# Fitting a helical minibinder to an anti-sigma factor antagonist

This site on a bacterial anti-sigma factor antagonist poses a mixed chemical problem. Its largely helical surface sets nonpolar side chains beside charged and polar ones, so a binder must cover greasy patches without stranding groups that need water or a hydrogen-bond partner.

Target sequence: MSMTVKITNSEEVEGVSVVELDGRIVLGEESNSLREELKSLIAEGKKKIVLNMANIKYIDSAGLGILVAAHLSAKTQGASVRLCHLGKKFHEVLQMTKLLTVFDVYDTQEAAVSSFQSFAAASN

Starting 68-residue minibinder: STPKEREIAKLRRFISFTKGKIKELQDDMKAYAAEGSKGAKEFYADVAVAVKVLKKLVRETKRELAAV

Folding the sequences together gives this model.
């Protein structure tokens, strides 16, 4: 099995779903399952999603595609997918391609989760 | 180097690197299309979205470079 997905609710900020990924985001059925899991969360009304990538060892072009597509799809449905704990190589790819201007990236899970509260709290 | 020269170099590095990434992704899309499985078609669609985003960023950066 090349990747596993664990979904929990944040105890720190209401309405935030934390998706913990472990393994590799590459061409395969496990990565297709990630796409379906994200769609399912949004369909259940989860609008604030954090992807924790601390245990991701490698991402290929299929993985990059899934992440970009999921980000944009979430936005069209009023949801937000935010990333944290990016590996150094993947972070450098996002930086070099300016995809850091597209994705919402944080160093830690706590920062990513808190980002929903600080901005949303000002709006509320 | 001057701030202007550093900015030009930064923009040129982005364009060069990102065009390379686009080519790499397009080659992968050709492989997915050749495989033709349901899963490969879904990855093709996902990667096509990424390519579209990257191409837009390249166009915007080329415009930015021309203005420096």
């Amino acid at each position: 099995m090349s990747m596993t997905v664990k979904i929990t609710n944040s105890e720190e900020v209401e309405g935030v779903s934390v998706v913990e990924l472990d393994g590799r985001i590459v061409l395969g059925e496990e990565s297709n399952s990630l796409r379906e899991e994200l769609k399912s969360l949004i369909a259940e009304g989860k609008k604030k999603i954090v992807l924790n990538m601390a245990n991701i060892k490698y991402i290929d072009s299929a993985g990059l595609g899934i992440l970009v597509a999921a980000h944009l799809s979430a936005k069209t449905q009023g949801a937000s997918v935010r990333l944290c704990h990016l590996g150094k190589k993947f972070h450098e790819v996002l930086q070099m391609t300016k995809l850091l201007t597209v994705f919402d990236v944080y160093d830690t899970q706590e920062a990513a989760v808190s980002s929903f509260q600080s901005f949303a709290a000002a709006s509320n | 180097s001057t701030p202007k020269e550093r900015e030009i170099a930064k923009l040129r590095r982005f364009i060069s690197f990102t065009k390379g990434k686009i080519k790499e992704l397009q080659d992968d899309m050709k492989a997915y299309a050749a495989e033709g499985s349901k899963g490969a078609k879904e990855f093709y669609a996902d990667v096509a979205v990424a390519v579209k985003v990257l191409k837009k960023l390249v166009r915007e950066t080329k415009r930015e470079l021309a203005a420096v």

Each design below was made from the current lead, the best so far, and compared with it. All structures and binding effects were computed, not measured. Residues belong to the binder unless labelled as the target's.

## Design 1: Val53Ser/Leu54Met

In helix 2, Val53 rested against target Val68, and Leu54 against target Thr97 and Leu99. The edits reduced predicted binding. Both replacements only grazed the target, suggesting that lost nonpolar packing was the cost.

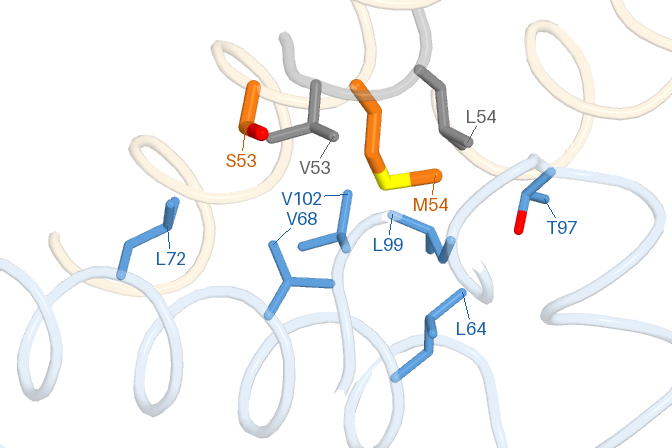
Val53Ser/Leu54Met near target Val68, Thr97 and Leu99, with old side chains gray, new ones orange and target residues blue. The close-ups each come from a single predicted structure, whose polar contacts are dashed; the text follows the consensus of the predictions, so the two can differ.

## Design 2: Phe17Tyr/Ala50Ile

Phe17 in helix 1 lay against target Met96 and Thr97, while Ala50 in helix 2 met target Val68. This design was far less likely to bind, by the model, and could not be placed reliably. Both edits added bulk, so crowding was a possible cause.

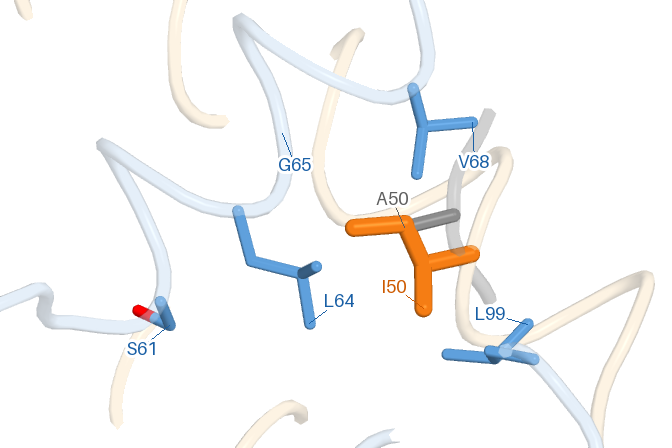
Ala50Ile near target Leu64, Gly65 and Val68.

## Design 3: Phe17Ile/Asp46Trp

Phe17 covered target Met96 and Thr97. Asp46 in helix 2 formed a salt bridge with target Arg35 and touched target Ile66 and Ala69. The pair was computed to be highly unfavorable. No dependable complex emerged, though tryptophan could not have supplied the charge that paired with the arginine.

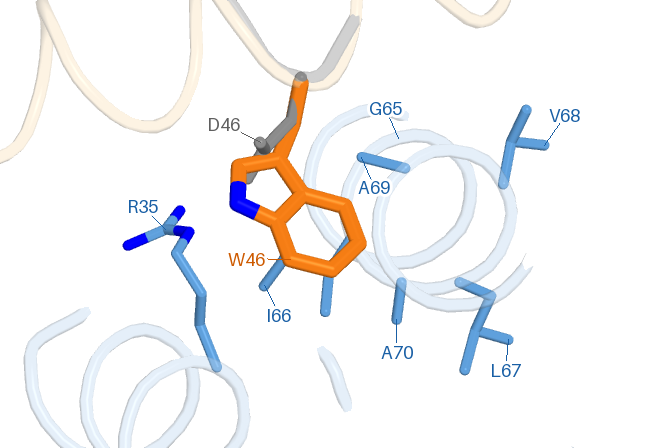
Asp46Trp, overlaid on the earlier pose, near target Arg35, Ile66 and Ala69.

## Design 4: Val47Pro/Val53Ala

Val47 skimmed target Ser61, Ala62 and Gly65, and Val53 contacted target Val68. Predicted binding was sharply reduced, leaving the binder's position uncertain. Proline lacks the backbone hydrogen that a helix uses for bonding and may have distorted helix 2, although its effect was not isolated.

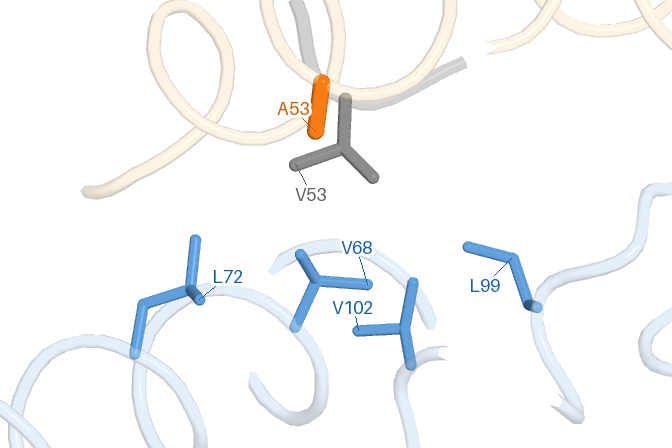
Val53Ala, overlaid on the earlier pose, near target Val68 and Leu72.

## Design 5: Val49Trp/Glu64Asp

Val49 sat against target Ala69, and Glu64, late in helix 2, paired with target Lys98. These edits were predicted to be very harmful. With no trustworthy structure, a crowded tryptophan and a shortened acid both remained possible explanations.

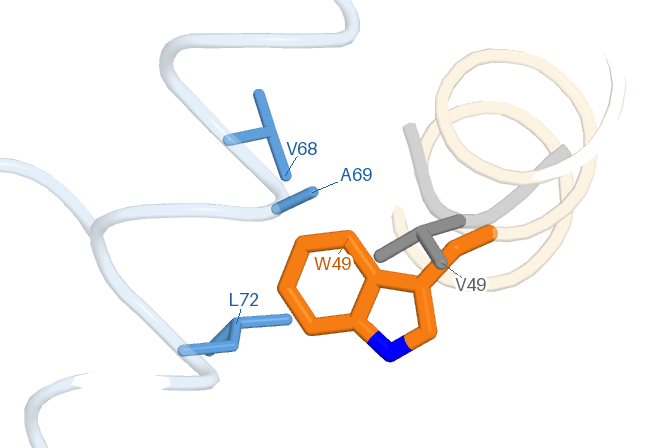
Val49Trp, overlaid on the earlier pose, near target Val68, Ala69 and Leu72.

## Design 6: Phe43Gln/Val47Asp

Phe43 in helix 2 lay among target Leu27, Gly28, Ser31, Asn32 and Ile66, while Val47 brushed target Ser61, Ala62 and Gly65. The design was predicted to bind far more tightly and replaced the start as the current lead.

Gln43 still touched target Leu27 and Ile66 and added hydrogen bonds to the target's Arg35 and Ala62 backbone. Asp47 remained marginal. Glutamine probably suited this partly polar pocket because its amide can both donate and accept hydrogen bonds, but neither edit was tested alone.

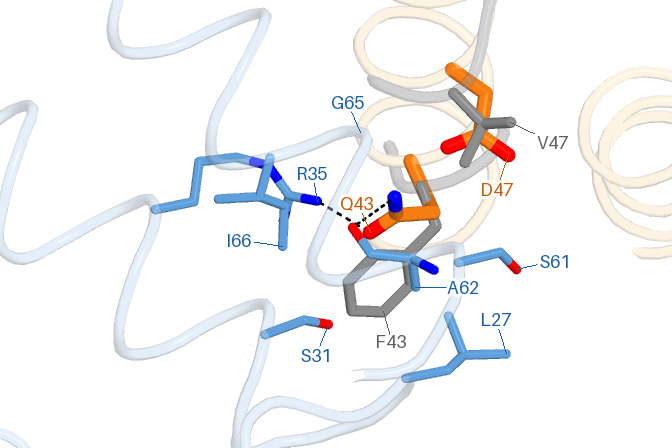
Phe43Gln/Val47Asp near target Leu27, Arg35, Ala62 and Ile66.

## Design 7: Leu11Glu/Asp28Leu

In helix 1, Leu11 scarcely reached target Lys98, and Asp28 hydrogen-bonded to target Ser61. The combination was computed to be unfavorable. Leu28 kept contact without the hydrogen bond. Glu11 gained a salt bridge to target Lys98 as Glu64 lost its own, so the new pairing may merely have replaced an old one.

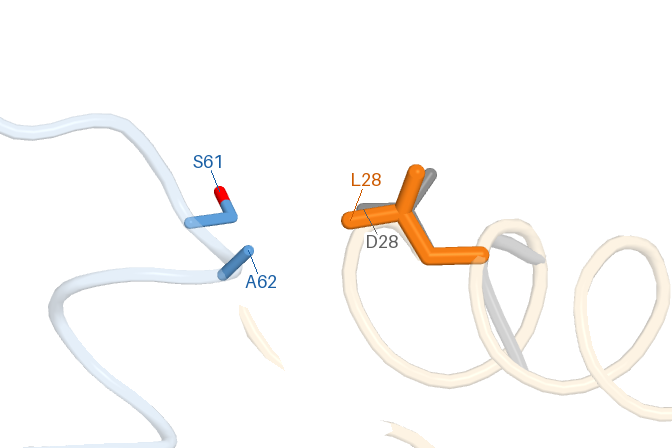
Asp28Leu near target Ser61 and Ala62.

## Design 8: Glu42Asp/Thr61Lys

In helix 2, Glu42 formed salt bridges with target Arg35 and Lys39, and Thr61 hydrogen-bonded to target Lys98. The variant was predicted to bind more weakly. Asp42 lost those bridges, Lys61 lay against target Lys98, and Glu64's bridge disappeared. Placing lysine beside lysine plausibly introduced repulsion.

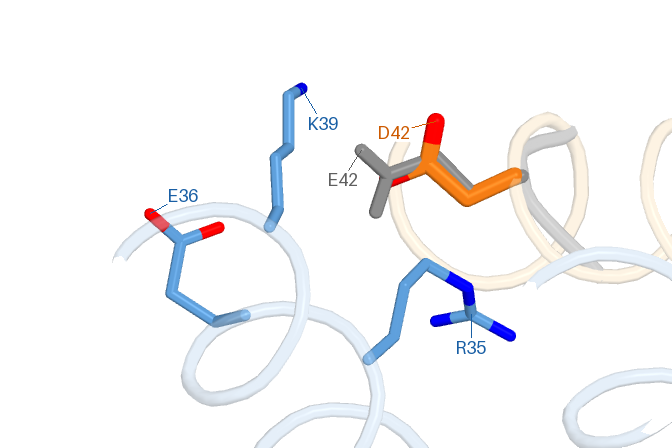
Glu42Asp near target Arg35, Glu36 and Lys39.

## Design 9: Gly39Asp/Asp47Ser

Gly39, early in helix 2, hardly met target Asn32, and Asp47 had only glancing contact around target Ala62. Predicted binding improved, and both edits were carried forward. Asp39 hydrogen-bonded to target Asn32, while Ser47 made no lasting target contact. The new bond, the removal of an unpaired charge, or both may have helped.

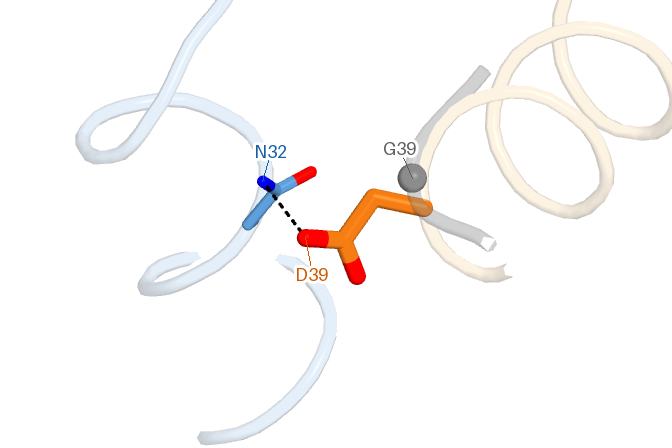
Gly39Asp beside target Asn32.

## Design 10: Asp28Val/Ala50Tyr

Asp28 shared a hydrogen bond with target Ser61, and Ala50 touched target Val68. By the model, this variant was much less likely to bind. Val28 lost steady contact. Tyr50 reached target Leu64, Gly65, Val68 and Leu99, but Leu54 came away from target Thr97 and Leu99. The ring may have gained its contacts by wedging neighboring surfaces apart.

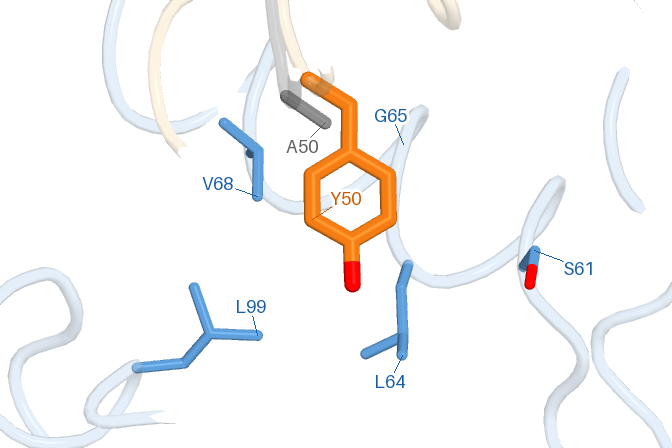
Ala50Tyr near target Leu64, Gly65, Val68 and Leu99.

## Design 11: Gln43Asn/Leu57Phe

Gln43 bonded to the target's Arg35 and Ala62 backbone, and Leu57 in helix 2 leaned on target Lys98. Predicted binding was essentially unchanged, so the current lead stayed. The shorter Asn43 retained only the arginine bond, while Phe57 extended to target Leu99 and Val102. That added packing may have offset losses, which included Glu64's salt bridge.

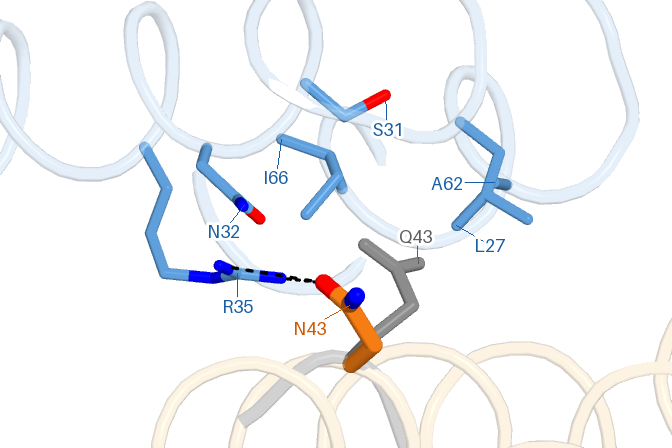
Gln43Asn near target Leu27, Arg35 and Ala62.

## Design 12: Asp28Phe/Gln43Met

Both old residues made hydrogen bonds, Asp28 to target Ser61 and Gln43 to target Arg35 and Ala62. Replacing them was predicted to be harmful. Phe28 spread over target Leu27 and Asp60 through Ala62, and Met43 met target Ser31 and Ile66. This packing apparently could not repay the loss of those bonds and of Asp46's salt bridge.

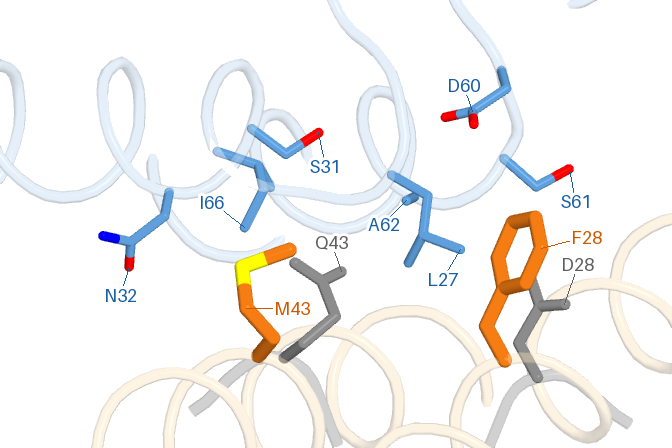
Asp28Phe/Gln43Met near target Leu27, Ser31, Ser61 and Ile66.

## Design 13: Phe14Met/Thr61Asp

Phe14 in helix 1 covered target Met96, Thr97 and Lys98, and Thr61 hydrogen-bonded to that lysine. The pair was computed to be favorable, and this design became the current lead. Met14 kept contact with target Met96 and Lys98, while Asp61 formed a salt bridge with the latter. Charge matching would fit both this result and design 8, though Met14 may also have contributed.

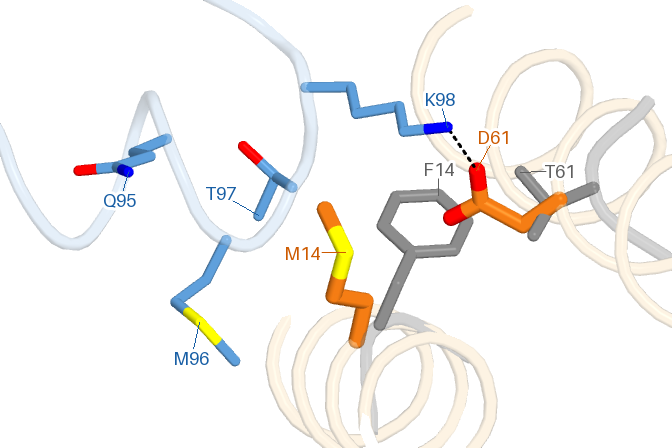
Phe14Met/Thr61Asp near target Met96, Thr97 and Lys98.

## Design 14: Leu25Arg/Glu42His

Leu25 in helix 1 rested on target Ser61, and Glu42 paired with target Arg35 and Lys39. The design was predicted to bind far more weakly, with no reliable bound arrangement. Burying arginine's charge in a leucine's place may have been costly, as may removing the acid.

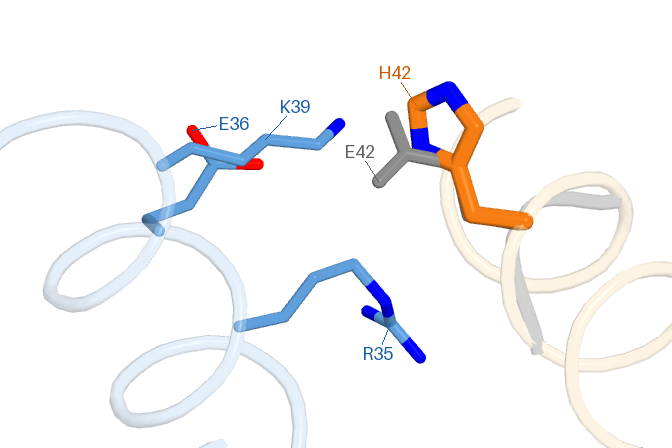
Glu42His, overlaid on the earlier pose, near target Arg35, Glu36 and Lys39.

## Design 15: Asp28Ile/Val53Ile

Asp28 bonded to target Ser61, and Val53 met target Val68. The edits were predicted to be harmless but were not kept. Ile28 touched target Leu27 and Ala62, and Ile53 additionally reached target Leu72. Glu24 took over the serine hydrogen bond, while Gln43 lost contact with target Ala62 and Ile66. Gains and losses seemingly balanced.

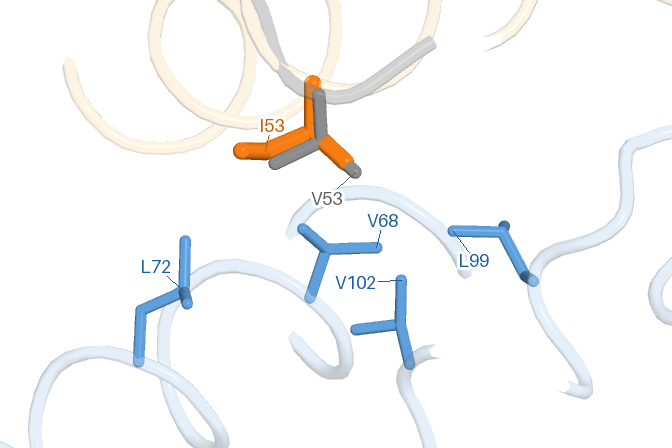
Val53Ile near target Val68 and Leu72.

## Design 16: Glu42Asp/Val49Ala

Glu42 bridged to target Arg35 and Lys39, and Val49 contacted target Ala69. Shortening both left predicted binding about unchanged, and the current lead stood. Asp42 lost the bridges, and Ala49 only brushed the target. Those bridges were perhaps worth little beside the like-charged target Glu36, which cast more suspicion on Lys61 in design 8.

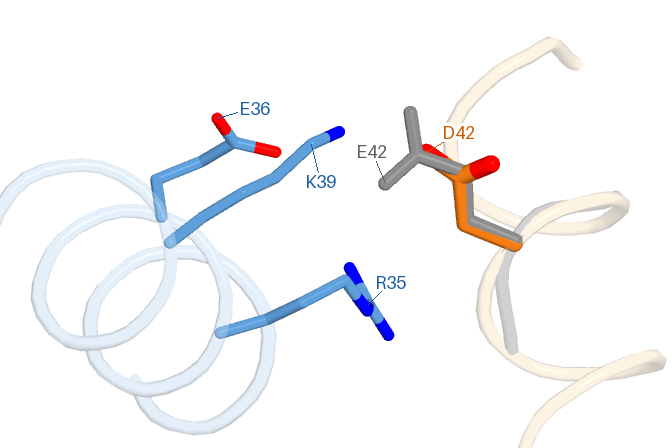
Glu42Asp beside target Arg35, Glu36 and Lys39.

## Design 17: Lys21Met/Asp28Leu

In helix 1, Lys21 lay against target Val93, and Asp28 bonded to target Ser61. Predicted binding was greatly reduced. The complex was too uncertain for contacts to explain why.

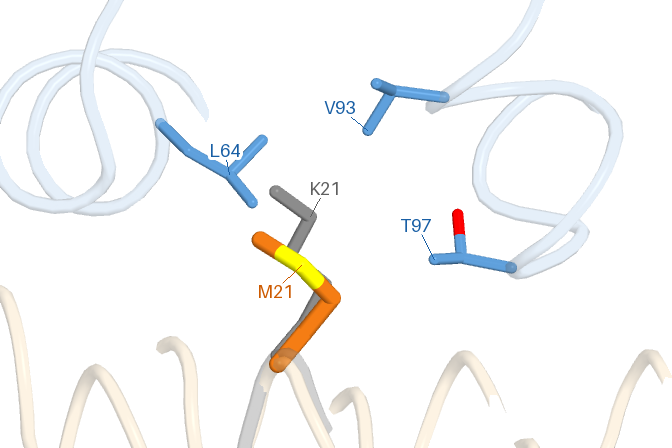
Lys21Met, overlaid on the earlier pose, near target Leu64, Val93 and Thr97.

## Design 18: Gln43His/Leu57Asn

Gln43 bonded to target Arg35 and Ala62, and Leu57 touched target Lys98 and Leu99. By the model, this design was about as likely to bind as the current lead, which was retained. His43 hydrogen-bonded to target Asn32 and Arg35, and Asn57 to the backbone of target Thr97. These polar contacts probably stood in for the interactions lost.

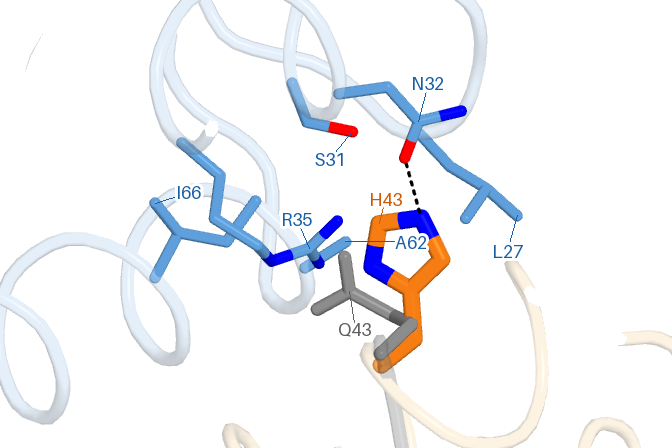
Gln43His near target Leu27, Asn32 and Arg35.

## What this target wants from a binder

Design 13 was the best overall. It carried Phe14Met/Gly39Asp/Phe43Gln/Val47Ser/Thr61Asp and was predicted to bind far more tightly than the start.

Final sequence: STPKEREIAKLRRMISFTKGKIKELQDDMKAYAAEGSKDAKEQYADSAVAVKVLKKLVREDKRELAAV

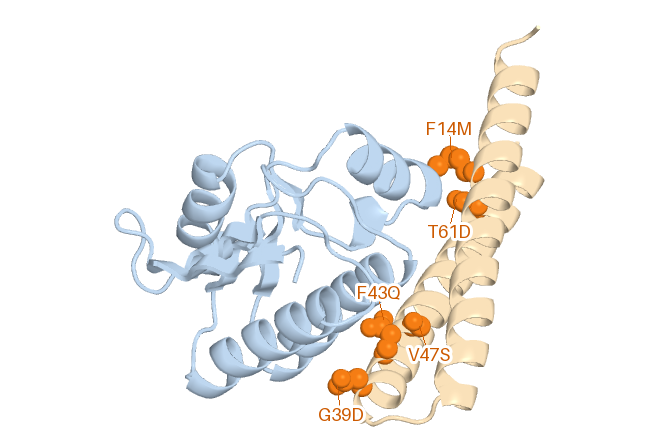
The final complex, with the target pale blue, the binder pale orange and side chains that differ from the start as orange spheres.

Because edits came in pairs, preferences at single positions remain inferences. The predictions favored a nonpolar core: Met14 and Phe17 over target Met96, a small Ala50 and an aliphatic residue at 53 against target Val68, and Leu54 on target Thr97 and Leu99.

Around that core, they favored matched polar groups. Position 43 suited glutamine, asparagine or histidine, each hydrogen-bonding to target Arg35. The best design also set Asp46 against that arginine, Asp39 beside target Asn32, and Asp61 and Glu64 around target Lys98. Position 57 accepted varied chemistry.

The predictions disfavored designs with bulky residues at 46, 49 or 50, very small ones at 53, replacements for Phe17, proline within helix 2, or positive charge at 25 or 61.